Mutating an antibody Fv against a class I adenylate-forming enzyme family protein

The target, from Pseudomonadota, possibly a single domain of the enzyme: MDANGLLHLRDRTSDMIISGGYNVYPREVEDALITHPAVLEVAVVGLPDDKWVEAVTAVVVLRAGQAATDVELIAHVAAGIASYKKPHRIVFAEAIPKTAVGKLDRKRLKAQLLV

The starting Fv, with heavy (H:) and light (L:) chains each numbered sequentially and target residues left unprefixed: VH: QVQLVQSGAEVKKPGSSVKVSCKASGYNLKFSSTHWVRQAPGQGLEWIGYIFPLVDTTEYNQKFKDKATITADESTNTAYMELSSLRSEDTAVYYCARRLQALDYWGQGTLVTVSS VL: DIQMTQSPSTLSASVGDRVTITCSASSSKVTVHWYQQKPGKAPKLLIYTASNLQSGVPARFSGSGSGTEFTLTISSLQPDDFATYYCHQDDYLPYTFGQGTKVEVK

Structure prediction before any mutation:
């Protein structure tokens, strides 16, 4: 840790979603969703919302030959971590955009969801 | 209710072009690929290509790469396929279909008739 | 290109019969989807990923197989099942359909 270790930790909160007065970390919601056997990939973003300030939105790719409803996946998160961290919405996608190095591209995904 | 509604039947002369529309409702077409499939009279199904807007990908069957152009307008939730340099053998019903794991929803089809 | 070959091309059957249609891939392991088409209508998905019944499809339809060999079975044919059936692979470009199997009244 350098002399500016606290500044390094603050940079890590840039992805945080503020929803209904709570801090929701996309990675925690993603980690909960990926434990569901039907989920292949997931990316969680916050989108502007009149009620919540930011709505927790999960974009989900299902494994081939698997099925799950949005209600089922939302309940899975609520049971696994906390009800206030559950996604407000599930968007099913065939694939999620990747960066040049093959990582999930949440910035591009969020931009695509805003239009 | 997921639905794909295609534009109406077309009668075209050889050498002209046609643009078939496929309007999606009940889902956002951006998050899945939209496929085009043709069926000549009395024949089977033949895959033409797809567009997947979220990942900026368009793929074609090489047989149709100089015949078909597939596009999408995300603001109207509509996919398009344009067929150029029409010939009588392009006479067929053209379908659009959504894919998540398979082609689970299909448009009603658009008959394109090419005759002199 | 992967050719998908269906057998038989035409099948005559009566209501109540067990109907079996096969689909073979020419060169590579694939995953297969099955579609039903009636005259003048768009194809309808029946079975996805070899064996999974699409929502709203009657339980008399089933699919099996893996690798290069796949089967669609109708356990007890109903009047609504006289149609043409297609298998489809979407693992390797270009994606390809079988030539179709017409199930017609005996």
């Amino acid at each position: 840790m350098d002399a500016n270790g606290l500044l390094h930790l603050r940079d890590r909160t840039s992805d945080m979603i503020i929803s209904g007065g709570y801090n929701v970390y996309p990675r925690e919601v993603e980690d909960a969703l990926i434990t569901h056997p039907a989920v292949l990939e997931v990316a969680v973003v916050g989108l502007p919302d009149d009620k919540w300030v930011e709505a927790v939105t999960a974009v989900v790719v299902l494994r081939a030959g698997q099925a799950a409803t949005d209600v089922e996946l939302i309940a899975h998160v609520a049971a696994g971590i906390a009800s206030y961290k559950k996604p407000h919405r599930i968007v099913f996608a065939e694939a999620i955009p990747k960066t040049a190095v093959g990582k999930l591209d949440r910035k591009r995904l969020k931009a695509q969801l805003l239009v | 209710q997921v639905q794909l509604v295609q534009s109406g039947a077309e009668v075209k002369k050889p050498g002209s072009s046609v643009k078939v529309s496929c309007k999606a409702s009940g889902y956002n077409l951006k998050f899945s690929s939209t496929h085009w499939v043709r069926q000549a009279p009395g024949q089977g199904l033949e895959w033409i290509g797809y567009i997947f807007p979220l990942v900026d990908t368009t793929e074609y069957n090489q047989k149709f790469k100089d015949k078909a152009t597939i596009t999408a307008d995300e603001s109207t939730n509509t996919a398009y396929m344009e067929l150029s340099s029409l010939r009588s053998e392009d006479t067929a019903v053209y379908y659009c279909a959504r894919r998540l794991q398979a082609l689970d929803y299909w448009g009603q089809g658009t008959l394109v008739t090419v005759s002199s | 290109d992967i050719q998908m070959t269906q057998s038989p091309s035409t099948l005559s059957a009566s209501v109540g019969d067990r109907v079996t249609i096969t689909c073979s891939a020419s060169s590579s392991k694939v995953t297969v989807h099955w579609y039903q088409q009636k005259p003048g209508k768009a194809p309808k998905l029946l079975i996805y990923t070899a064996s999974n019944l699409q929502s709203g499809v009657p339980a008399r339809f089933s699919g099996s197989g893996s690798g290069t060999e796949f089967t669609l079975t109708i356990s007890s044919l109903q009047p609504d099942d006289f149609a043409t059936y297609y298998c489809h692979q979407d693992d390797y470009l270009p994606y390809t359909f079988g030539q179709g199997t017409k199930v017609e009244v005996k």

All structures and outcomes here were computed, and none was tested at the bench.

Variant 1. The mutations were F to R at position H:31, in CDR-H1, and V to Y at H:55, in CDR-H2. The phenylalanine had packed against V91, A93 and L113, and the valine against P97. The pair was predicted to destabilize the complex severely, so the starting design remained the incumbent. No reliable pose emerged. A charge on that hydrophobic patch was probably costly, though the bulky tyrosine may have contributed.

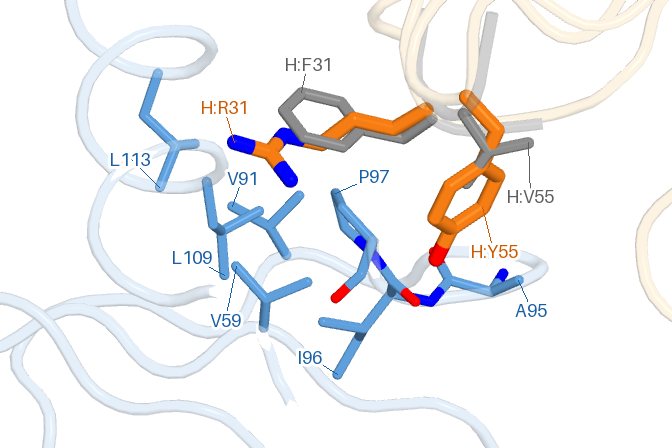
H:F31R and H:V55Y overlaid on the incumbent's pose near V91, P97 and L113, with old side chains gray, new ones orange and target residues blue. In every panel, a dashed line is a polar contact in that particular model; the text goes by what most predictions agree on, which may be fewer bonds.

Variant 2. The same nonpolar contacts were changed with F to W at H:31 and V to S at H:55. A large destabilization was predicted, with no trustworthy binding mode. Tryptophan may have been too big for the patch, and serine offered little to pack against a proline ring.

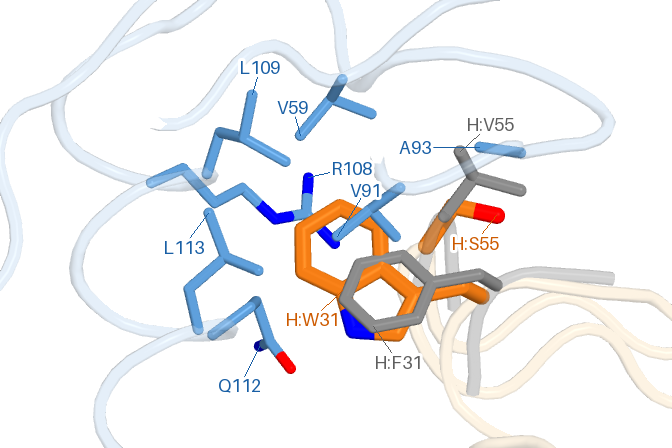
H:F31W and H:V55S overlaid near V91, A93 and L113.

Variant 3. This combined S to R at H:32, which had only grazed E94, with R to Q at H:99, in CDR-H3, which had formed a salt bridge with that glutamate. The complex was predicted to be far less stable, and its geometry was uncertain. Moving the positive charge to CDR-H1 apparently did not replace it at H:99, or the new arginine crowded the loop.

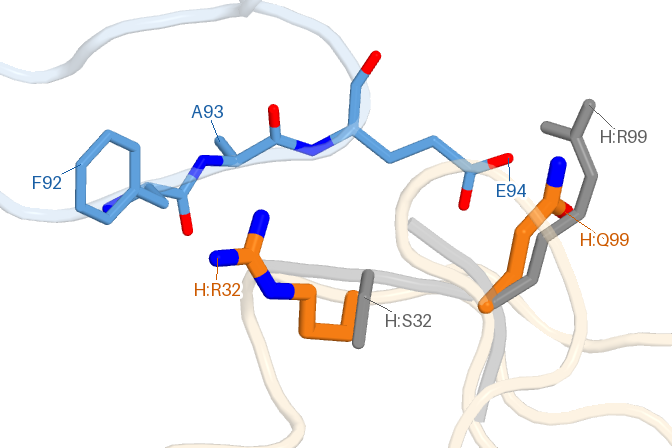
H:S32R and H:R99Q overlaid beside F92, A93 and E94.

Variant 4. Here the mutations were S to G at H:33 and Q to N at H:101. The serine had hydrogen-bonded to E94 through both side chain and backbone, while the glutamine reached the backbone of G65 and Q66 in another target loop. Together they were predicted to destabilize the complex greatly, and the Fv could not be placed with confidence. Glycine lacked the hydroxyl, and the shorter amide may have fallen short of the loop.

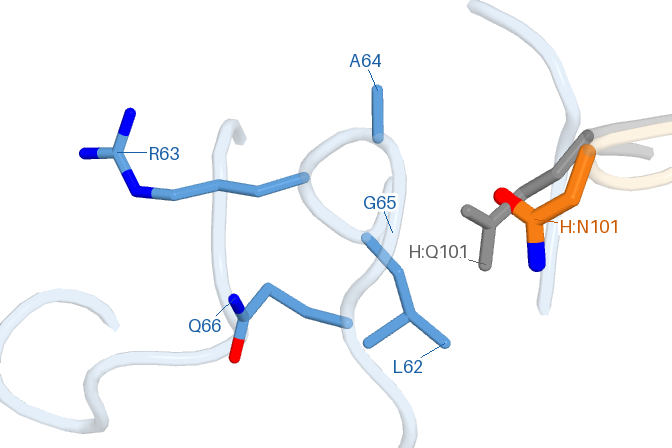
H:Q101N overlaid beside the stretch from L62 to Q66.

Variant 5. R to H at H:99 altered the salt-bridge partner of E94, and Q to L at H:101 altered the link to the G65 and Q66 backbone. The prediction was a much less stable complex, without a dependable pose. Histidine is shorter than arginine and mostly neutral, and a leucine side chain cannot hydrogen-bond, so both polar anchors plausibly suffered.

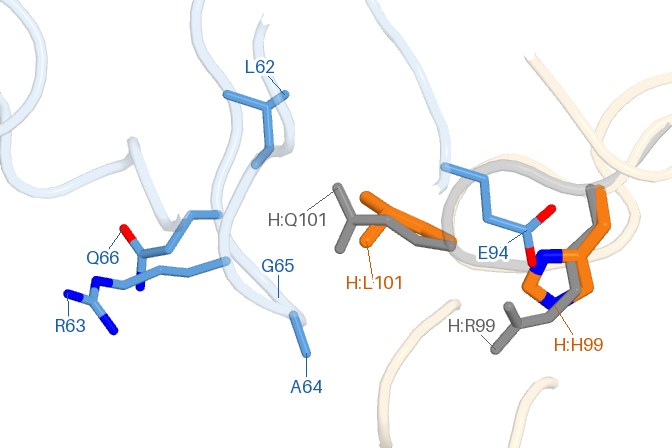
H:R99H and H:Q101L overlaid near E94, G65 and Q66.

Variant 6. R to H at H:99, facing E94, was paired with L to H at H:100, which had rested on A93 and E94. This was predicted to destabilize the complex sharply and gave no convincing arrangement. The shared loss of charge at H:99 was a suspect, but so was a polar ring in place of leucine.

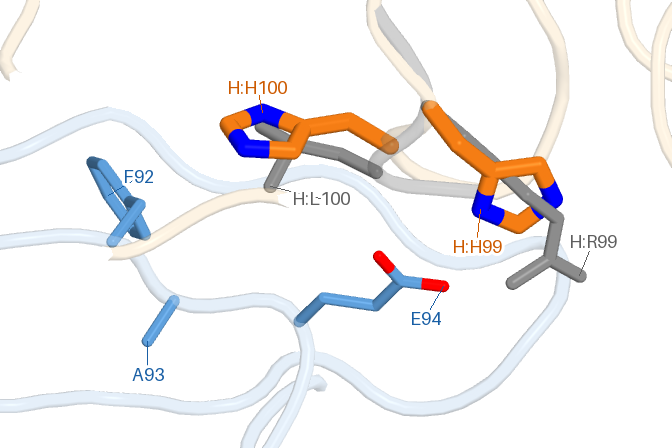
H:R99H and H:L100H overlaid next to F92, A93 and E94.

Variant 7. Both mutations lay in CDR-H1: F to I at H:31, on the V91, A93 and L113 patch, and S to A at H:33, a hydrogen-bond partner of E94. Predicted stability fell steeply, and no pose was credible. Isoleucine stayed hydrophobic but may have covered the patch poorly, while alanine gave up the hydroxyl.

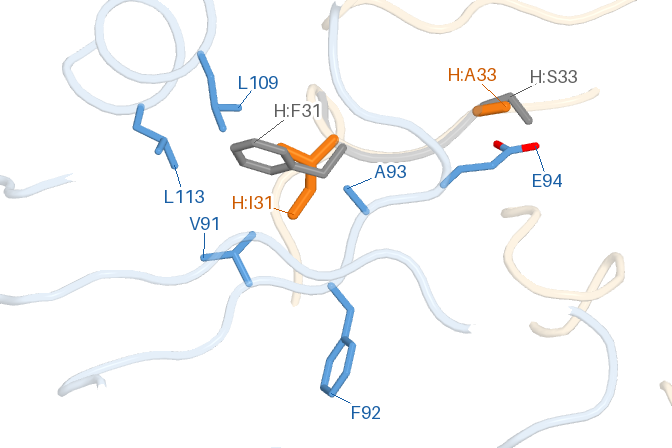
H:F31I and H:S33A overlaid near V91, A93, E94 and L113.

Variant 8. S to T at H:33, bonded to E94, came with T to I at L:49, a CDR-L2 residue lying against A64 and G65. They were predicted to destabilize the complex heavily, leaving the docking unresolved. Threonine kept a hydroxyl, so either its extra methyl fitted badly or isoleucine did not suit the exposed backbone around G65.

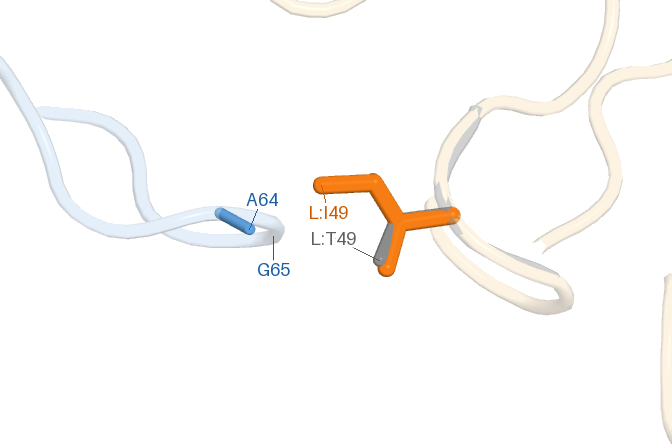
L:T49I overlaid against A64 and G65.

Variant 9. The mutations were S to N at H:33, the serine holding E94, and D to E at H:56, which had only brushed R108 on a target helix. A major loss of stability was predicted, with no firm pose. Since the H:56 change was conservative and peripheral, the likelier cause was an asparagine too large to reproduce the serine's geometry.

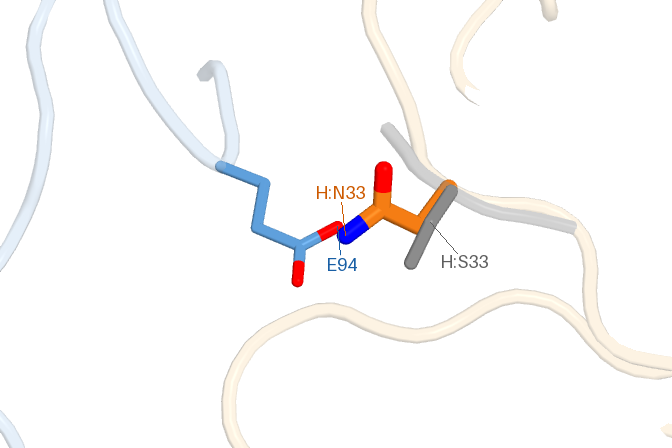
H:S33N overlaid beside E94.

Variant 10. This took S to I at H:33 and L to F at H:100, both of which had contacted E94, the leucine also touching A93. The combination was predicted to be strongly destabilizing, and the chains found no reliable fit. Added nonpolar bulk probably crowded the carboxylate while depriving it of a hydrogen-bond donor.

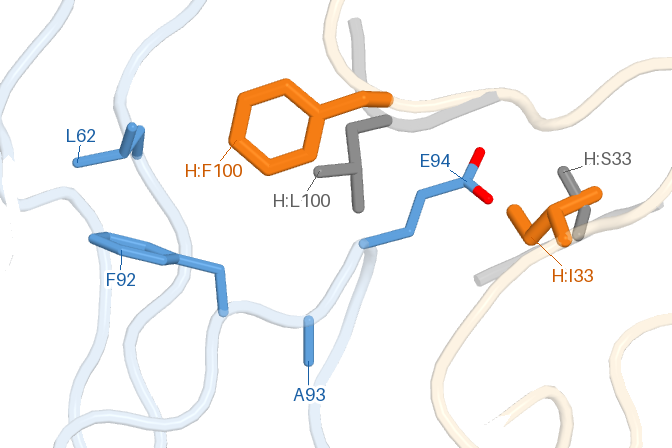
H:S33I and H:L100F overlaid near F92, A93 and E94.

Variant 11. R to K at H:99, the salt-bridge partner of E94, was joined by Y to N at L:48, a framework residue that had packed on G65. The pair was predicted to stabilize the complex and became the incumbent. Lysine still lay against E94, though without the salt bridge, and the asparagine scarcely reached G65. H:Q101 gained a hydrogen bond to the R63 backbone. Removing the ring may have let that target loop settle against CDR-H3 while lysine preserved a nearby positive charge, but the two effects could not be separated.

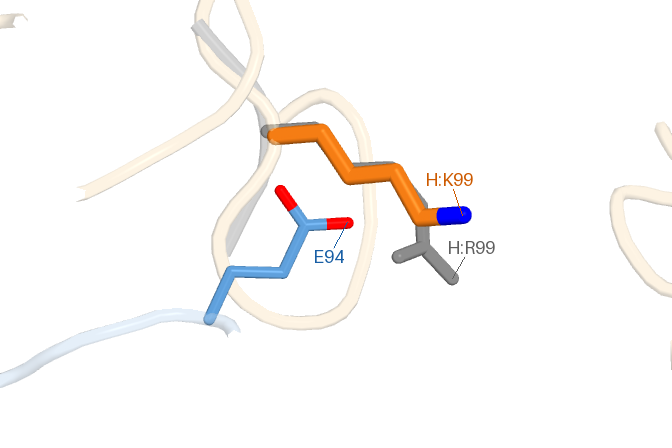
H:R99K beside E94.

Variant 12. On this new background came A to Y at H:102 and L to D at L:93, in CDR-L3; neither old residue had touched the target consistently. The variant was predicted to stabilize the complex further, and both mutations were carried forward. H:Y102 hydrogen-bonded to the G65 backbone, and L:N52 traded packing on G65 for a hydrogen bond to its backbone. H:L100 lost its packing on E94, as did L:T49 on A64. Tyrosine's reach to the accessible glycine backbone seemed the likelier source of the gain, although an indirect effect of L:D93, which made no steady contact, remained possible.

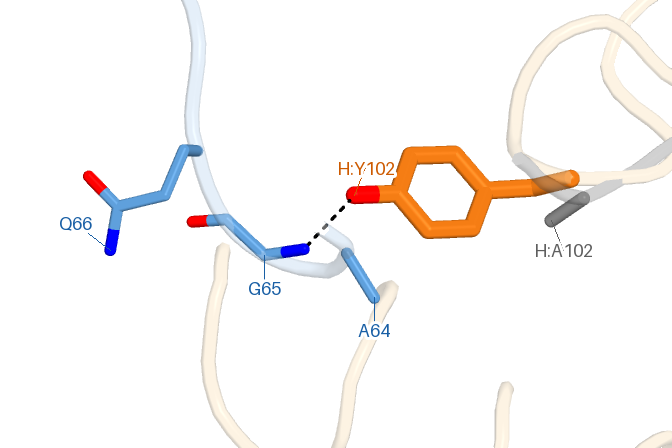
H:A102Y near A64, G65 and Q66.

Variant 13. F to Y at H:52, a CDR-H2 ring packed on E94 and A95, was combined with Y to M at H:102, bonded to the G65 backbone. This was predicted to destabilize the complex, and the incumbent stayed. H:Y52 kept the packing and added hydrogen bonds to the backbone of E94 and A95, whereas methionine made no lasting contact. Losing the G65 bond may have accounted for part of the decline.

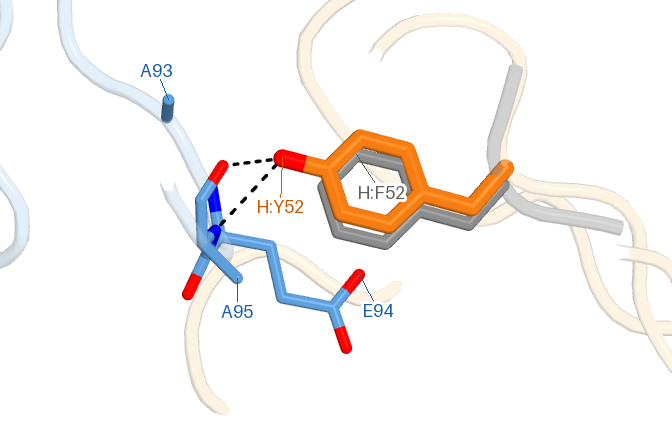
H:F52Y next to A93, E94 and A95.

Variant 14. The mutations were S to R at H:33, bonded to E94, and N to I at L:52, bonded to the G65 backbone. A drastic destabilization was predicted, and no pose could be trusted. Despite its complementary charge, arginine probably had no room at the serine's site, and isoleucine removed a polar partner of G65.

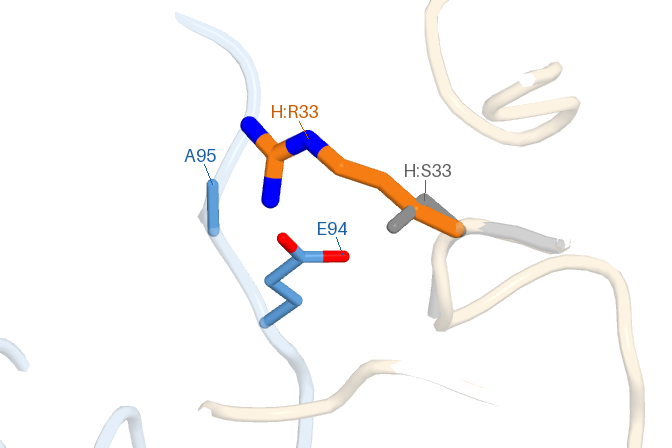
H:S33R overlaid beside E94 and A95.

Variant 15. F to Y at H:52, over E94 and A95, was now paired with D to N at H:56, at the fringe of R108. The complex was predicted to be less stable than the incumbent's. Tyrosine again bonded to the E94 and A95 backbone, and asparagine barely reached R108, so the contacts did not explain the loss. Burying the hydroxyl may have cost more than its bonds returned, or the aspartate's charge may have helped at a distance.

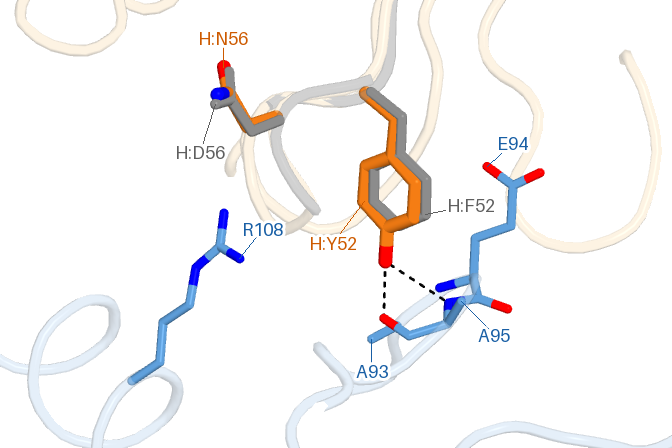
H:F52Y and H:D56N with E94, A95 and R108.

Variant 16. Y to F at H:102 and N to S at L:52 each replaced a hydrogen-bond partner of the G65 backbone. They were predicted to destabilize the complex markedly, with no well-defined pose. Phenylalanine lacked the hydroxyl and serine was shorter, suggesting that this loop needed polar groups at the right distance.

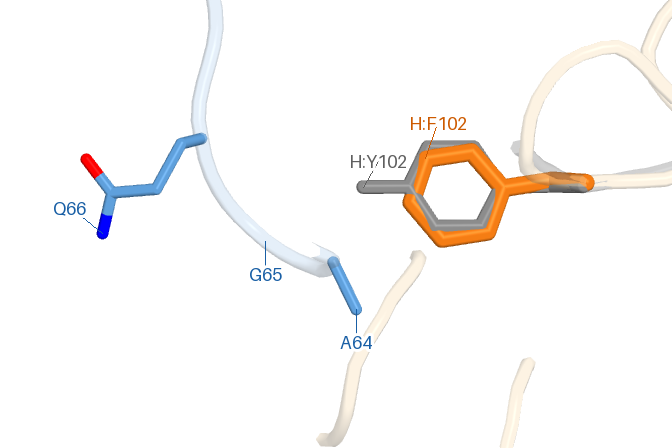
H:Y102F overlaid near A64, G65 and Q66.

The best design was variant 12, carrying H:K99, H:Y102, L:N48 and L:D93. It was predicted to form a far more stable complex than the start, with a confidently modelled interface: VH: QVQLVQSGAEVKKPGSSVKVSCKASGYNLKFSSTHWVRQAPGQGLEWIGYIFPLVDTTEYNQKFKDKATITADESTNTAYMELSSLRSEDTAVYYCARKLQYLDYWGQGTLVTVSS VL: DIQMTQSPSTLSASVGDRVTITCSASSSKVTVHWYQQKPGKAPKLLINTASNLQSGVPARFSGSGSGTEFTLTISSLQPDDFATYYCHQDDYDPYTFGQGTKVEVK

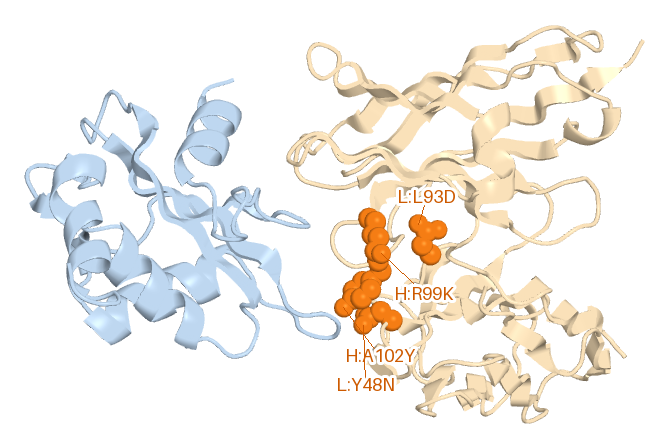
The final complex, with the target pale blue, the binder pale orange and side chains that differ from the start as orange spheres.

The predictions favored a close fit around E94: a small hydroxyl at H:33, where every variant lacking serine fared badly, and a long, positively charged side chain at H:99, though a salt bridge was not required. Around it they favored nonpolar packing, with H:F31 on V91, A93 and L113, H:F52 on E94 and A95, H:L54 and H:V55 on P97, and H:L100 on F92 and A93. H:L54 also met the helix at L109 and Q112, and H:K30 hydrogen-bonded to Q112, but neither was varied. At the loop from R63 to Q66, they favored polar side chains able to reach the backbone: H:Q101, H:Y102, L:T49 and L:N52.

Because mutations always came in pairs, these preferences were inferences. With that caution, the predictions argued against crowding E94, neutralizing H:99, changing the size or charge of H:31, stripping polar groups from the partners of the G65 loop, and adding a hydroxyl at H:52 merely because it could make more hydrogen bonds.